The target is a heavy metal-associated domain protein from Clostridia.

Target sequence: MNIKNHIIKHFIKFKVVHSIPGRLRLKVSNASKIPQEAKEYDKYVVQGLKMLDGIKDVEFNYITGSVVITYDTKKTYEEKIVKWINKVIDIVLGDFKLIEENGQDNLEFVIDTLEQKLNEAIKTI

Starting binder sequence: MSKRKQILFKMVMFLMLPVFYLLKQYFKENFDTEDEETKKIIDYISERYEKFFKIFMRVKKMLEKQ

Structure prediction before any mutation:
């Protein structure tokens, strides 16, 4: 039985709940259900999202399910940030099989492929 | 592996692990766990979580061994 990536994506939902120039607040479904072990690694999501120039900081609140993004309005804007987050999710979930099939024995190939896809996504958003 | 690639990989793996955990919890909470189709879905999700967790831990150890 295979669970399609589009099904998995429906469980990672977010919406913009507040936006002013330079500050964006998102609400993420099911954030309170994330296990404690995973929470200590959210700094890597922050670091990875900063591949998009202009993002200054990303703060998570797992109790409220809020994500607050601060950004340089001279470099980026709300809609571009939202598109970027959606692209990151699409690429990661869309390459689930690549990671599963090659992650043990061909890790460098996986990393190179994902990096290429994410860099291309940045150029097109 | 460069620092930029290390950050990217950690982001990717960190996003995948909670996704599978949340999916597993969703099916357990909203469907009859005695139903055979639900059991198959939960087993599939559990197998994927374990596989991704092993990959993540191997890479984490490699990156910590510098």
């Amino acid at each position: 039985m295979n669970i399609k990536n589009h099904i998995i994506k429906h469980f990672i939902k977010f919406k913009v709940v507040h936006s002013i120039p330079g500050r964006l607040r998102l609400k993420v479904s099911n954030a309170s259900k994330i296990p404690q072990e995973a929470k200590e690694y959210d700094k890597y999501v922050v670091q990875g999202l900063k591949m998009l120039d202009g993002i200054k900081d990303v703060e998570f609140n797992y109790i409220t399910g809020s994500v607050v993004i601060t950004y340089d309005t001279k470099k980026t804007y709300e809609e571009k940030i939202v598109k970027w987050i959606n692209k990151v999710i699409d690429i990661v979930l869309g390459d689930f099989k690549l990671i599963e099939e090659n992650g043990q024995d061909n890790l460098e190939f996986v990393i190179d492929t994902l990096e290429q896809k994410l860099n291309e996504a940045i150029k097109t958003i | 592996m460069s620092k930029r690639k290390q950050i990217l990989f950690k982001m990717v793996m960190f996003l995948m692990l909670p996704v599978f955990y949340l999916l597993k919890q969703y099916f357990k909470e909203n469907f009859d766990t005695e139903d055979e189709e639900t059991k198959k879905i939960i087993d599939y999700i559990s197998e994927r979580y374990e596989k991704f967790f092993k990959i993540f831990m191997r890479v984490k150890k490699m990156l910590e061994k510098q």

All structures and binding outcomes described here are computed predictions, and none has been tested by experiment.

## Trial 1: Y21W and Y26W

Y21W with Y26W vs. the starting design: equivalent in predicted binding. Both mutations replace a tyrosine in the binder's first helix with a larger aromatic side chain. Neither design can be placed reliably on the target, so there are no contacts to compare. The starting design remains the incumbent, the best design so far and the one on which each trial builds.

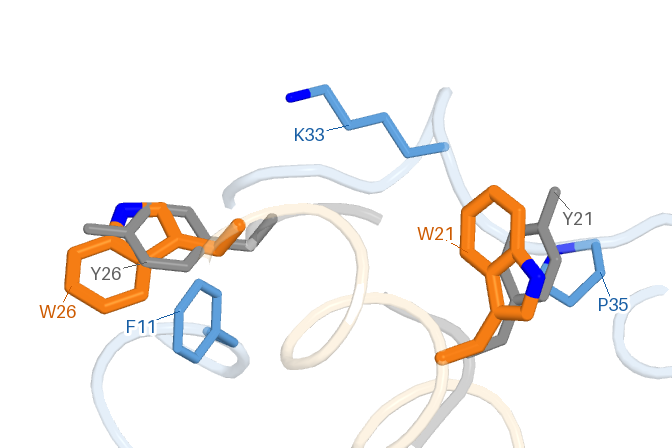
Y21W and Y26W near target F11, K33 and P35, with old side chains in gray, new ones in orange and target residues in blue. In every panel, a dashed line is a polar contact in that particular model; a bond that most other predictions lack is treated as absent in the text.

## Trial 2: R4Q and I7V

With R4Q and I7V, the binder's predicted hold on the target is essentially unchanged. Removing a positive charge and trimming a hydrophobic side chain early in helix 1 leaves the binding mode as uncertain as before. Neither mutation is kept.

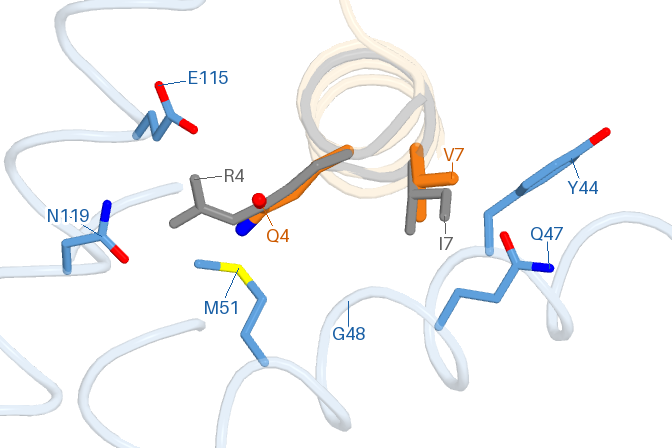
R4Q and I7V, shown with target Y44, Q47, M51 and E115.

## Trial 3: F20Y and L22K

The predicted effect of F20Y and L22K is to reduce target engagement relative to the incumbent. Both make a hydrophobic stretch of helix 1 more polar, which may make it costlier to bury, although there is still no dependable pose to support that reading. The incumbent stays.

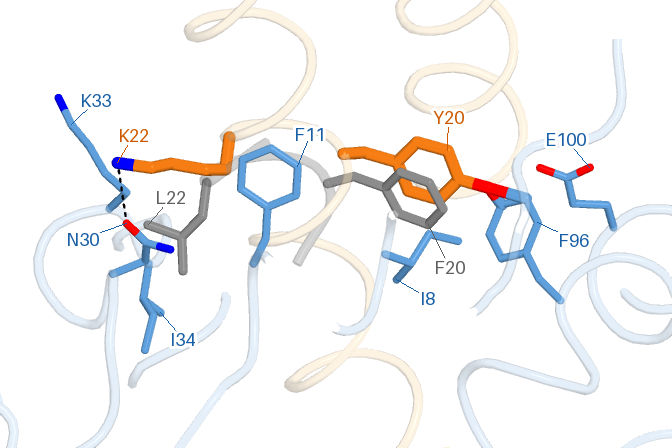
F20Y and L22K among target F11, N30, K33, I34 and F96.

## Trial 4: M11F, Y26E and F31Y

M11F, Y26E and F31Y vs. the incumbent: stronger predicted binding. The model now settles on a definite pose. On helix 1, binder F11 lies against target V45, G48, L49, V88 and L118, a nonpolar surface where the glycine plausibly leaves room for a ring. Binder E26, farther along the helix, touches the target's own F11 and hydrogen-bonds to target N30, while binder Y31, in the loop, has no lasting partner.

Burial of the new phenyl ring is an attractive explanation, but the three mutations are not tested separately. All enter the new incumbent.

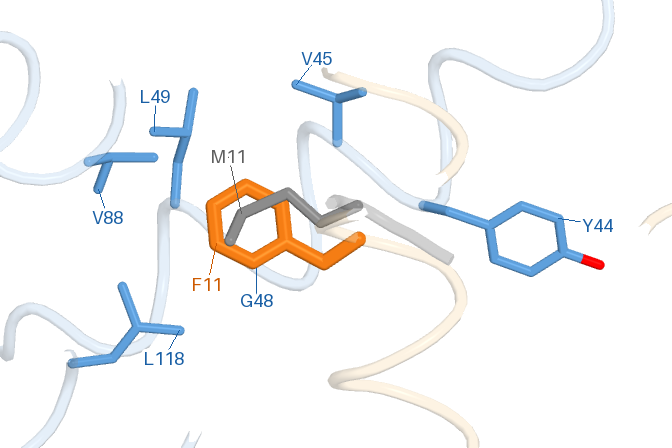
M11F surrounded by target Y44, V45, G48, L49, V88 and L118.

## Trial 5: L15A and M16V

With L15A and M16V, the modeled hold on the target loosens. In the incumbent, binder L15 meets target V45 and V92, and binder M16 reaches target V92, F96 and I99. Once both are shortened, the complex loses its defined pose, which suggests that the middle of helix 1 needs longer side chains to reach this hydrophobic surface. The pair is discarded.

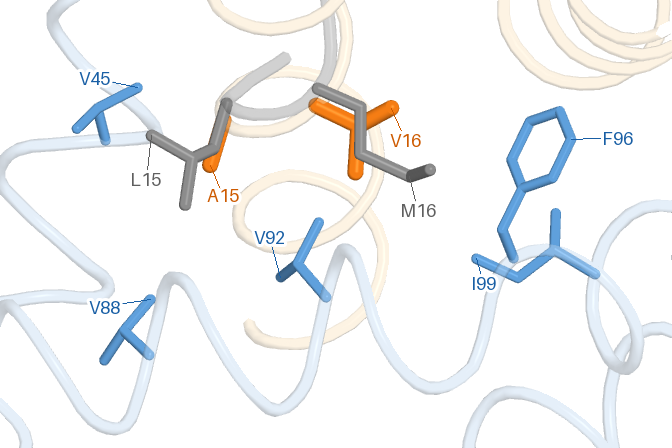
L15A and M16V opposite target V45, V88, V92, F96 and I99.

## Trial 6: I7H and Q25E

The computed effect of I7H and Q25E is improved engagement of the target. Binder position 7 only exchanges a glancing contact with target Q47 for one with target Y44. At the other end of helix 1, E25 rests against target N30 and K33 as the glutamine did, and its negative charge adds a salt bridge to K33.

That charge pair may contribute, as may new contacts from binder V19 to target I12 and L93 and from binder I41 to target I3. Both mutations are carried forward.

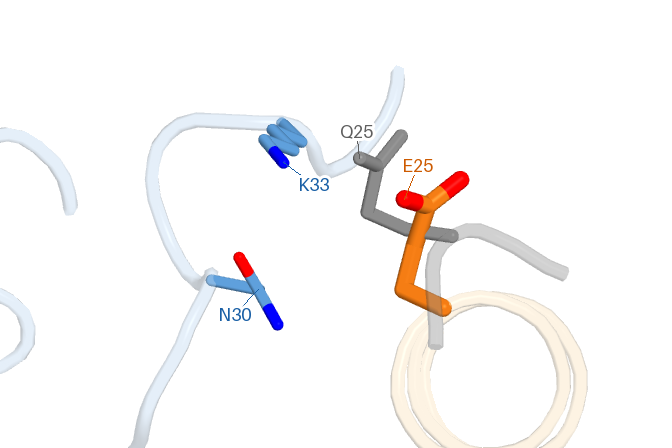
Q25E beside target N30 and K33.

## Trial 7: K10Y and M16L

K10Y with M16L vs. the incumbent: stronger in the prediction. Binder K10 lay against target Y44 alone, whereas Y10 meets both Y41 and Y44, setting an aromatic ring beside two others. Binder L16 retains only target I99 among the methionine's partners. Nearby on helix 1, binder V12 and F14 pick up target V92 and A38, respectively, while some other contacts lapse. The benefit could come from the aromatic packing or from this readjustment, and the double mutant becomes the incumbent.

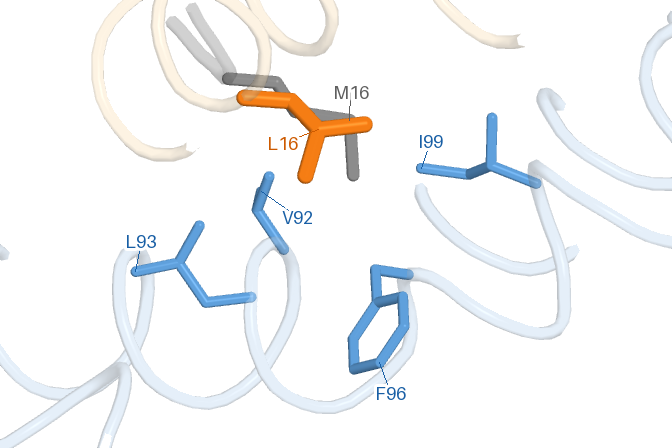
M16L with target V92, L93, F96 and I99.

## Trial 8: F14P and E37F

With F14P and E37F, the predicted hold loosens sharply. Binder F14 covered target A38 and Y41, but the proline reaches only Y41. On helix 2, E37 touched target M1, and F37 finds no stable contact. Proline lacks the backbone NH needed for helical hydrogen bonding, so distortion of helix 1 is a likely cause, though a cost from E37F cannot be excluded. Neither is retained.

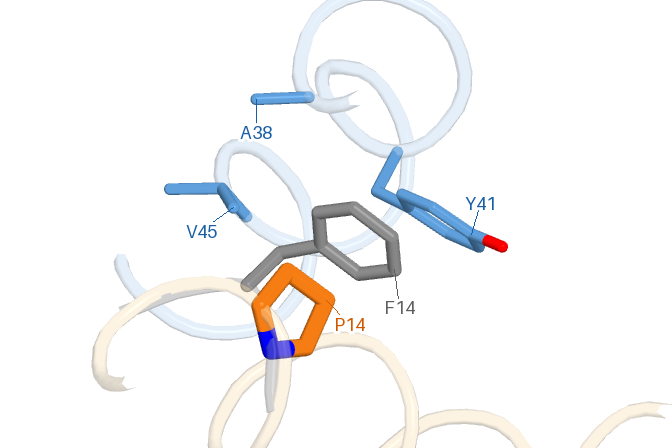
F14P next to target A38, Y41 and V45.

## Trial 9: K51R and F56H

The modeled effect of K51R and F56H, both on helix 2, is greatly reduced engagement. Binder R51 preserves the lysine's contact with target E100 and adds a salt bridge, whereas H56 gives up the phenylalanine's packing against target Y41. Binder L8, F14 and L16 also lose hydrophobic contacts. The new charge pair apparently cannot make up for the lost packing, and the incumbent stands.

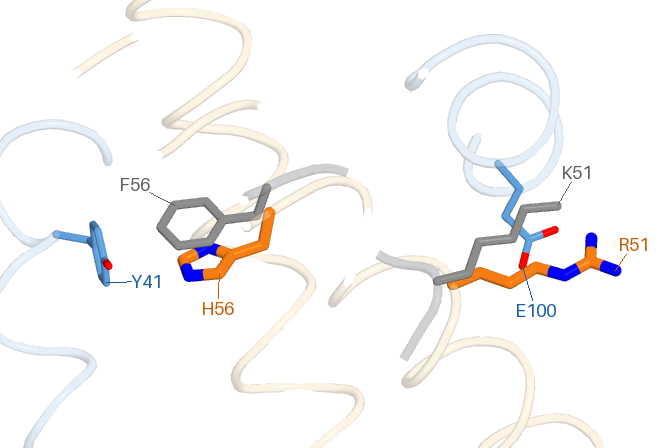
K51R and F56H with target E100 and Y41.

## Trial 10: Y10F and F52Y

Y10F with F52Y vs. the incumbent: much weaker predicted binding. One ring loses a hydroxyl and another gains one. Binder F10 keeps target Y44 but lets go of Y41. On helix 2, F52 lay against target F96, I99 and E100, of which Y52 keeps only I99. A hydroxyl may be hard to accommodate on that largely nonpolar patch, but either mutation could be responsible. Both are dropped.

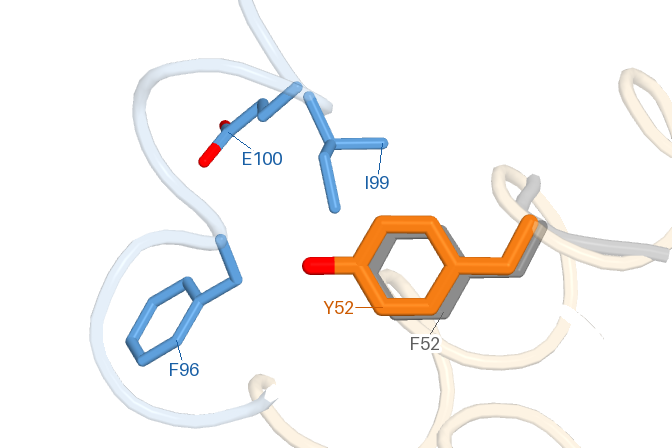
F52Y near target F96, I99 and E100.

## Trial 11: F14V and E29N

With F14V and E29N, the binder's computed hold tightens. Binder V14 still touches target Y41 and trades A38 for V45. Near the end of helix 1, N29 forfeits the glutamate's salt bridge to target K33 and makes no steady contact in its place. The smaller hydrophobic side chain may seat better, although the contacts do not clearly explain the gain. Both mutations pass into the incumbent.

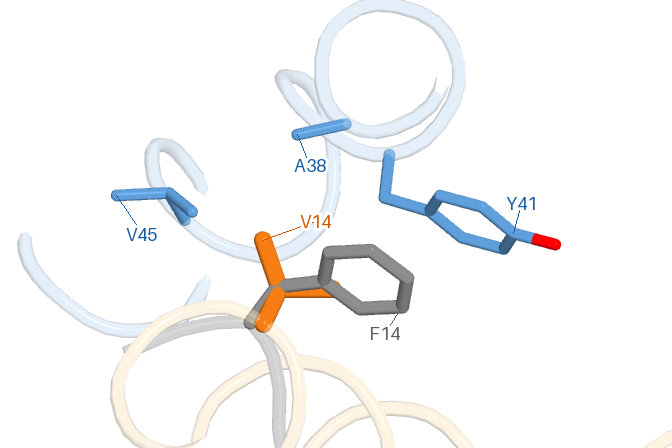
F14V alongside target A38, Y41 and V45.

## Trial 12: Y21V and K51V

The expected effect of Y21V and K51V is a large reduction in target engagement. On helix 1, V21 still touches target P35, as the tyrosine did. On helix 2, V51 only grazes target E100, against which the lysine had packed. Valine offers a proline less surface than an aromatic ring does, and offers a glutamate no complementary charge, so both changes may carry a cost. The incumbent is unchanged.

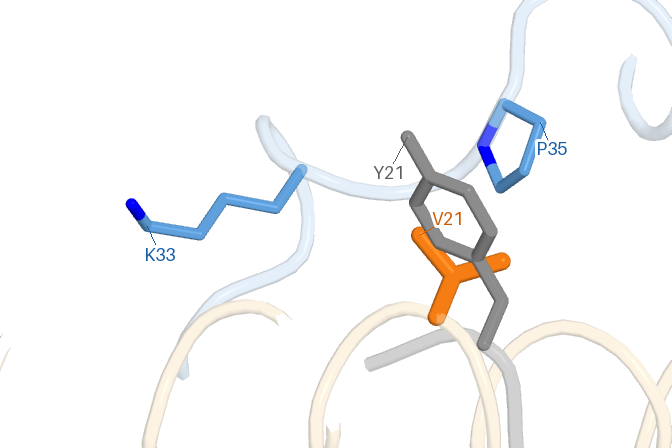
Y21V beside target K33 and P35.

## Trial 13: M1R and F11V

M1R with F11V vs. the incumbent: far weaker in the model. Binder M1 had rested on target L107, and binder F11 on target Y44, V45, G48 and V88. The mutant can no longer be positioned with confidence. This fits the idea that the ring at position 11 is an anchor that valine is too short to replace, although the new charge at position 1 may also matter. Neither mutation survives.

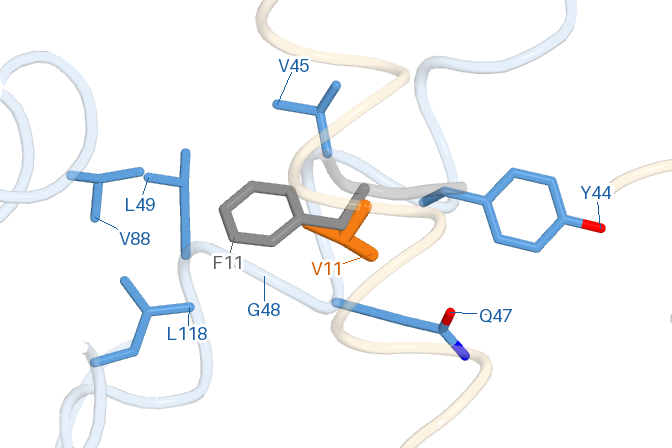
F11V among target Y44, V45, G48, L49 and V88.

## Trial 14: F20M and L22V

With F20M and L22V, the predicted hold stays about the same. Binder M20 takes over the phenylalanine's contact with target F96. Binder V22 keeps target K33 and I34, and exchanges target F11 for I12 and N30. These helix 1 positions seem to accept this nonpolar pair more readily than the polar pair of trial 3. With no clear gain, the incumbent remains.

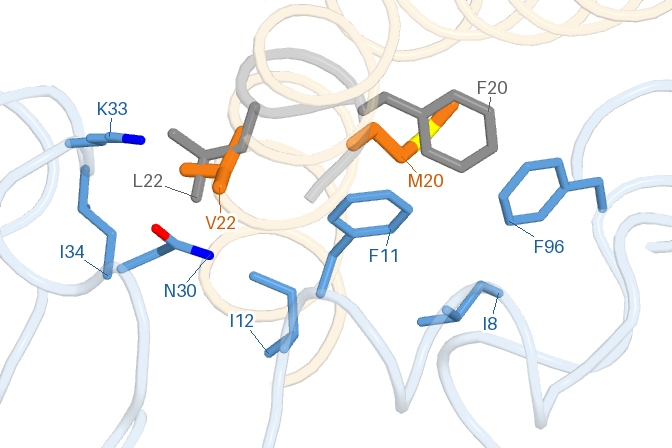
F20M and L22V with target F11, I12, N30, K33, I34 and F96.

## Trial 15: L22F and I55V

The computed effect of L22F and I55V is reduced engagement relative to the incumbent. Binder F22 stays on target K33 and I34 but shifts from target F11 to P35, and neighboring binder P18 and L23 each lose a contact. On helix 2, V55 keeps target G103 but falls short of Q104. Crowding at 22 or lost reach at 55 could account for the result, and both mutations are set aside.

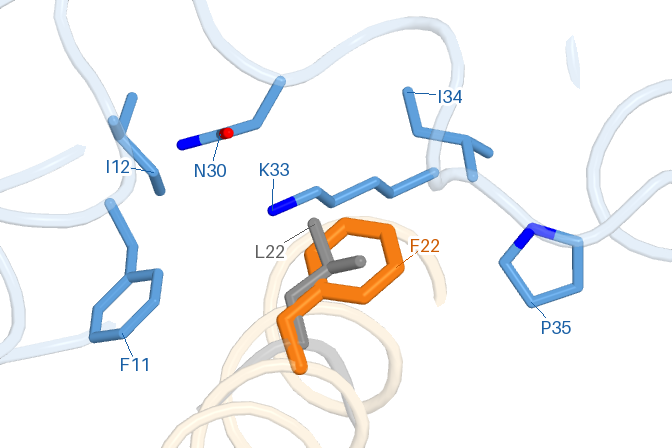
L22F near target F11, K33, I34 and P35.

## Trial 16: P18Q and R58L

P18Q with R58L vs. the incumbent: stronger modeled binding. Binder P18 touched only target I34. Q18 keeps that contact, lies against target A38, and hydrogen-bonds to both the A38 backbone and target Y62. Removing a proline may also steady helix 1.

On helix 2, R58 had hydrogen-bonded to the backbone of target G103 and Q104, whereas L58 merely brushes Q104. The contacts thus point to position 18 as the likelier source of the gain, without proving it. Both mutations are adopted.

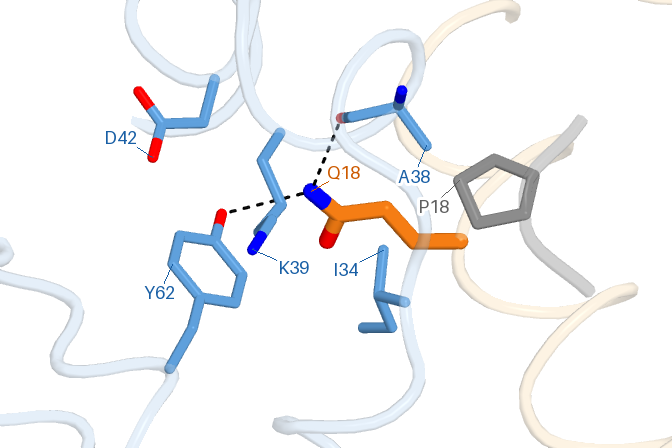
P18Q with target I34, A38, K39, D42 and Y62.

## Trial 17: L16Y and Q18E

With L16Y and Q18E, the predicted hold loosens greatly. Binder L16 contacts target V92, F96 and I99 in the current incumbent, and the bulkier tyrosine loses I99. Binder E18 still lies on target I34 and A38, but loses both hydrogen bonds and brings a negative charge close to target D42. A carboxylate cannot donate hydrogen bonds as an amide can, so this mismatch plausibly contributes, along with any poor fit at 16. The incumbent is retained.

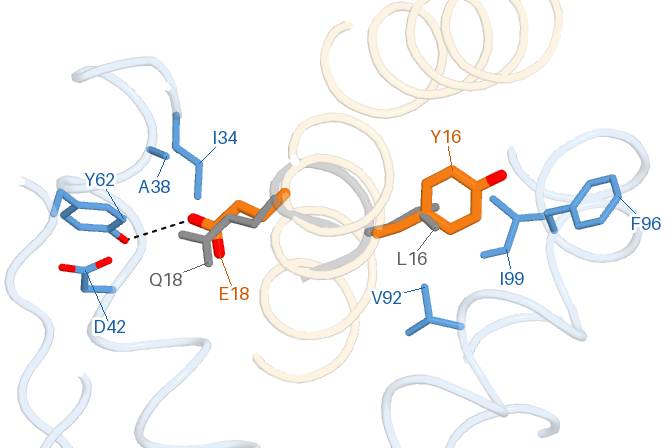
L16Y and Q18E with target A38, D42, Y62, V92, F96 and I99.

## The resulting design

The best design overall is the one from trial 16, which is predicted to bind far better than the start. It carries I7H, K10Y, M11F, F14V, M16L, P18Q, Q25E, Y26E, E29N, F31Y and R58L.

Final binder sequence: MSKRKQHLFYFVMVLLLQVFYLLKEEFKNNYDTEDEETKKIIDYISERYEKFFKIFMLVKKMLEKQ

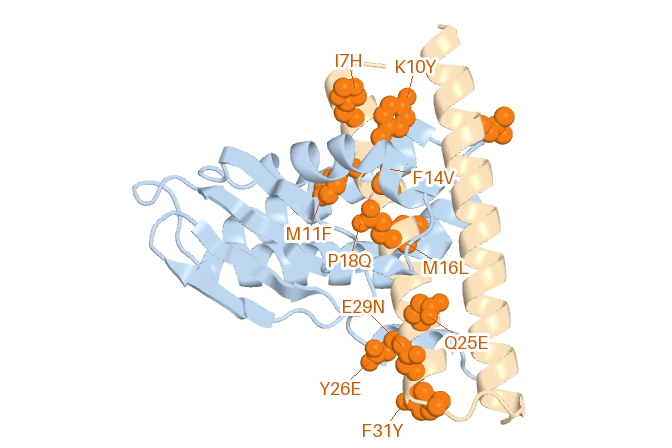
The final complex, with the target in pale blue, the binder in pale orange and side chains that differ from the start as orange spheres.

## What this target wants from a binder

Because the mutations come in groups, preferences at single positions are inferences. The predictions favor a first helix with a broad hydrophobic face, centered on a phenylalanine at 11 against target Y44, V45, G48, L49 and V88. Leucines at 15 and 16 extend that face toward target V92, F96 and I99. Valine suffices at 14, and tyrosines at 10 and 21 suit target Y44 and P35. Positions 20 and 22 allow some nonpolar variation.

The favored polar residues have specific partners: a neutral amide at 18 for the target's A38 backbone and Y62, and a glutamate at 25 for target K33. Helix 2 adds phenylalanines at 52 and 56 against target F96 and Y41, an isoleucine at 55 beside target G103 and Q104, and a lysine at 51 paired with target E100.

The predictions disfavor designs that shorten the side chains at 11, 15 and 16 to valine or alanine, put proline at 14, or place an acid at 18 near target D42. They also count against designs with more polar rings at 52 or 56, valines at 21 and 51, or lysine or phenylalanine at 22. An added salt bridge appears worthwhile only where the hydrophobic packing is preserved.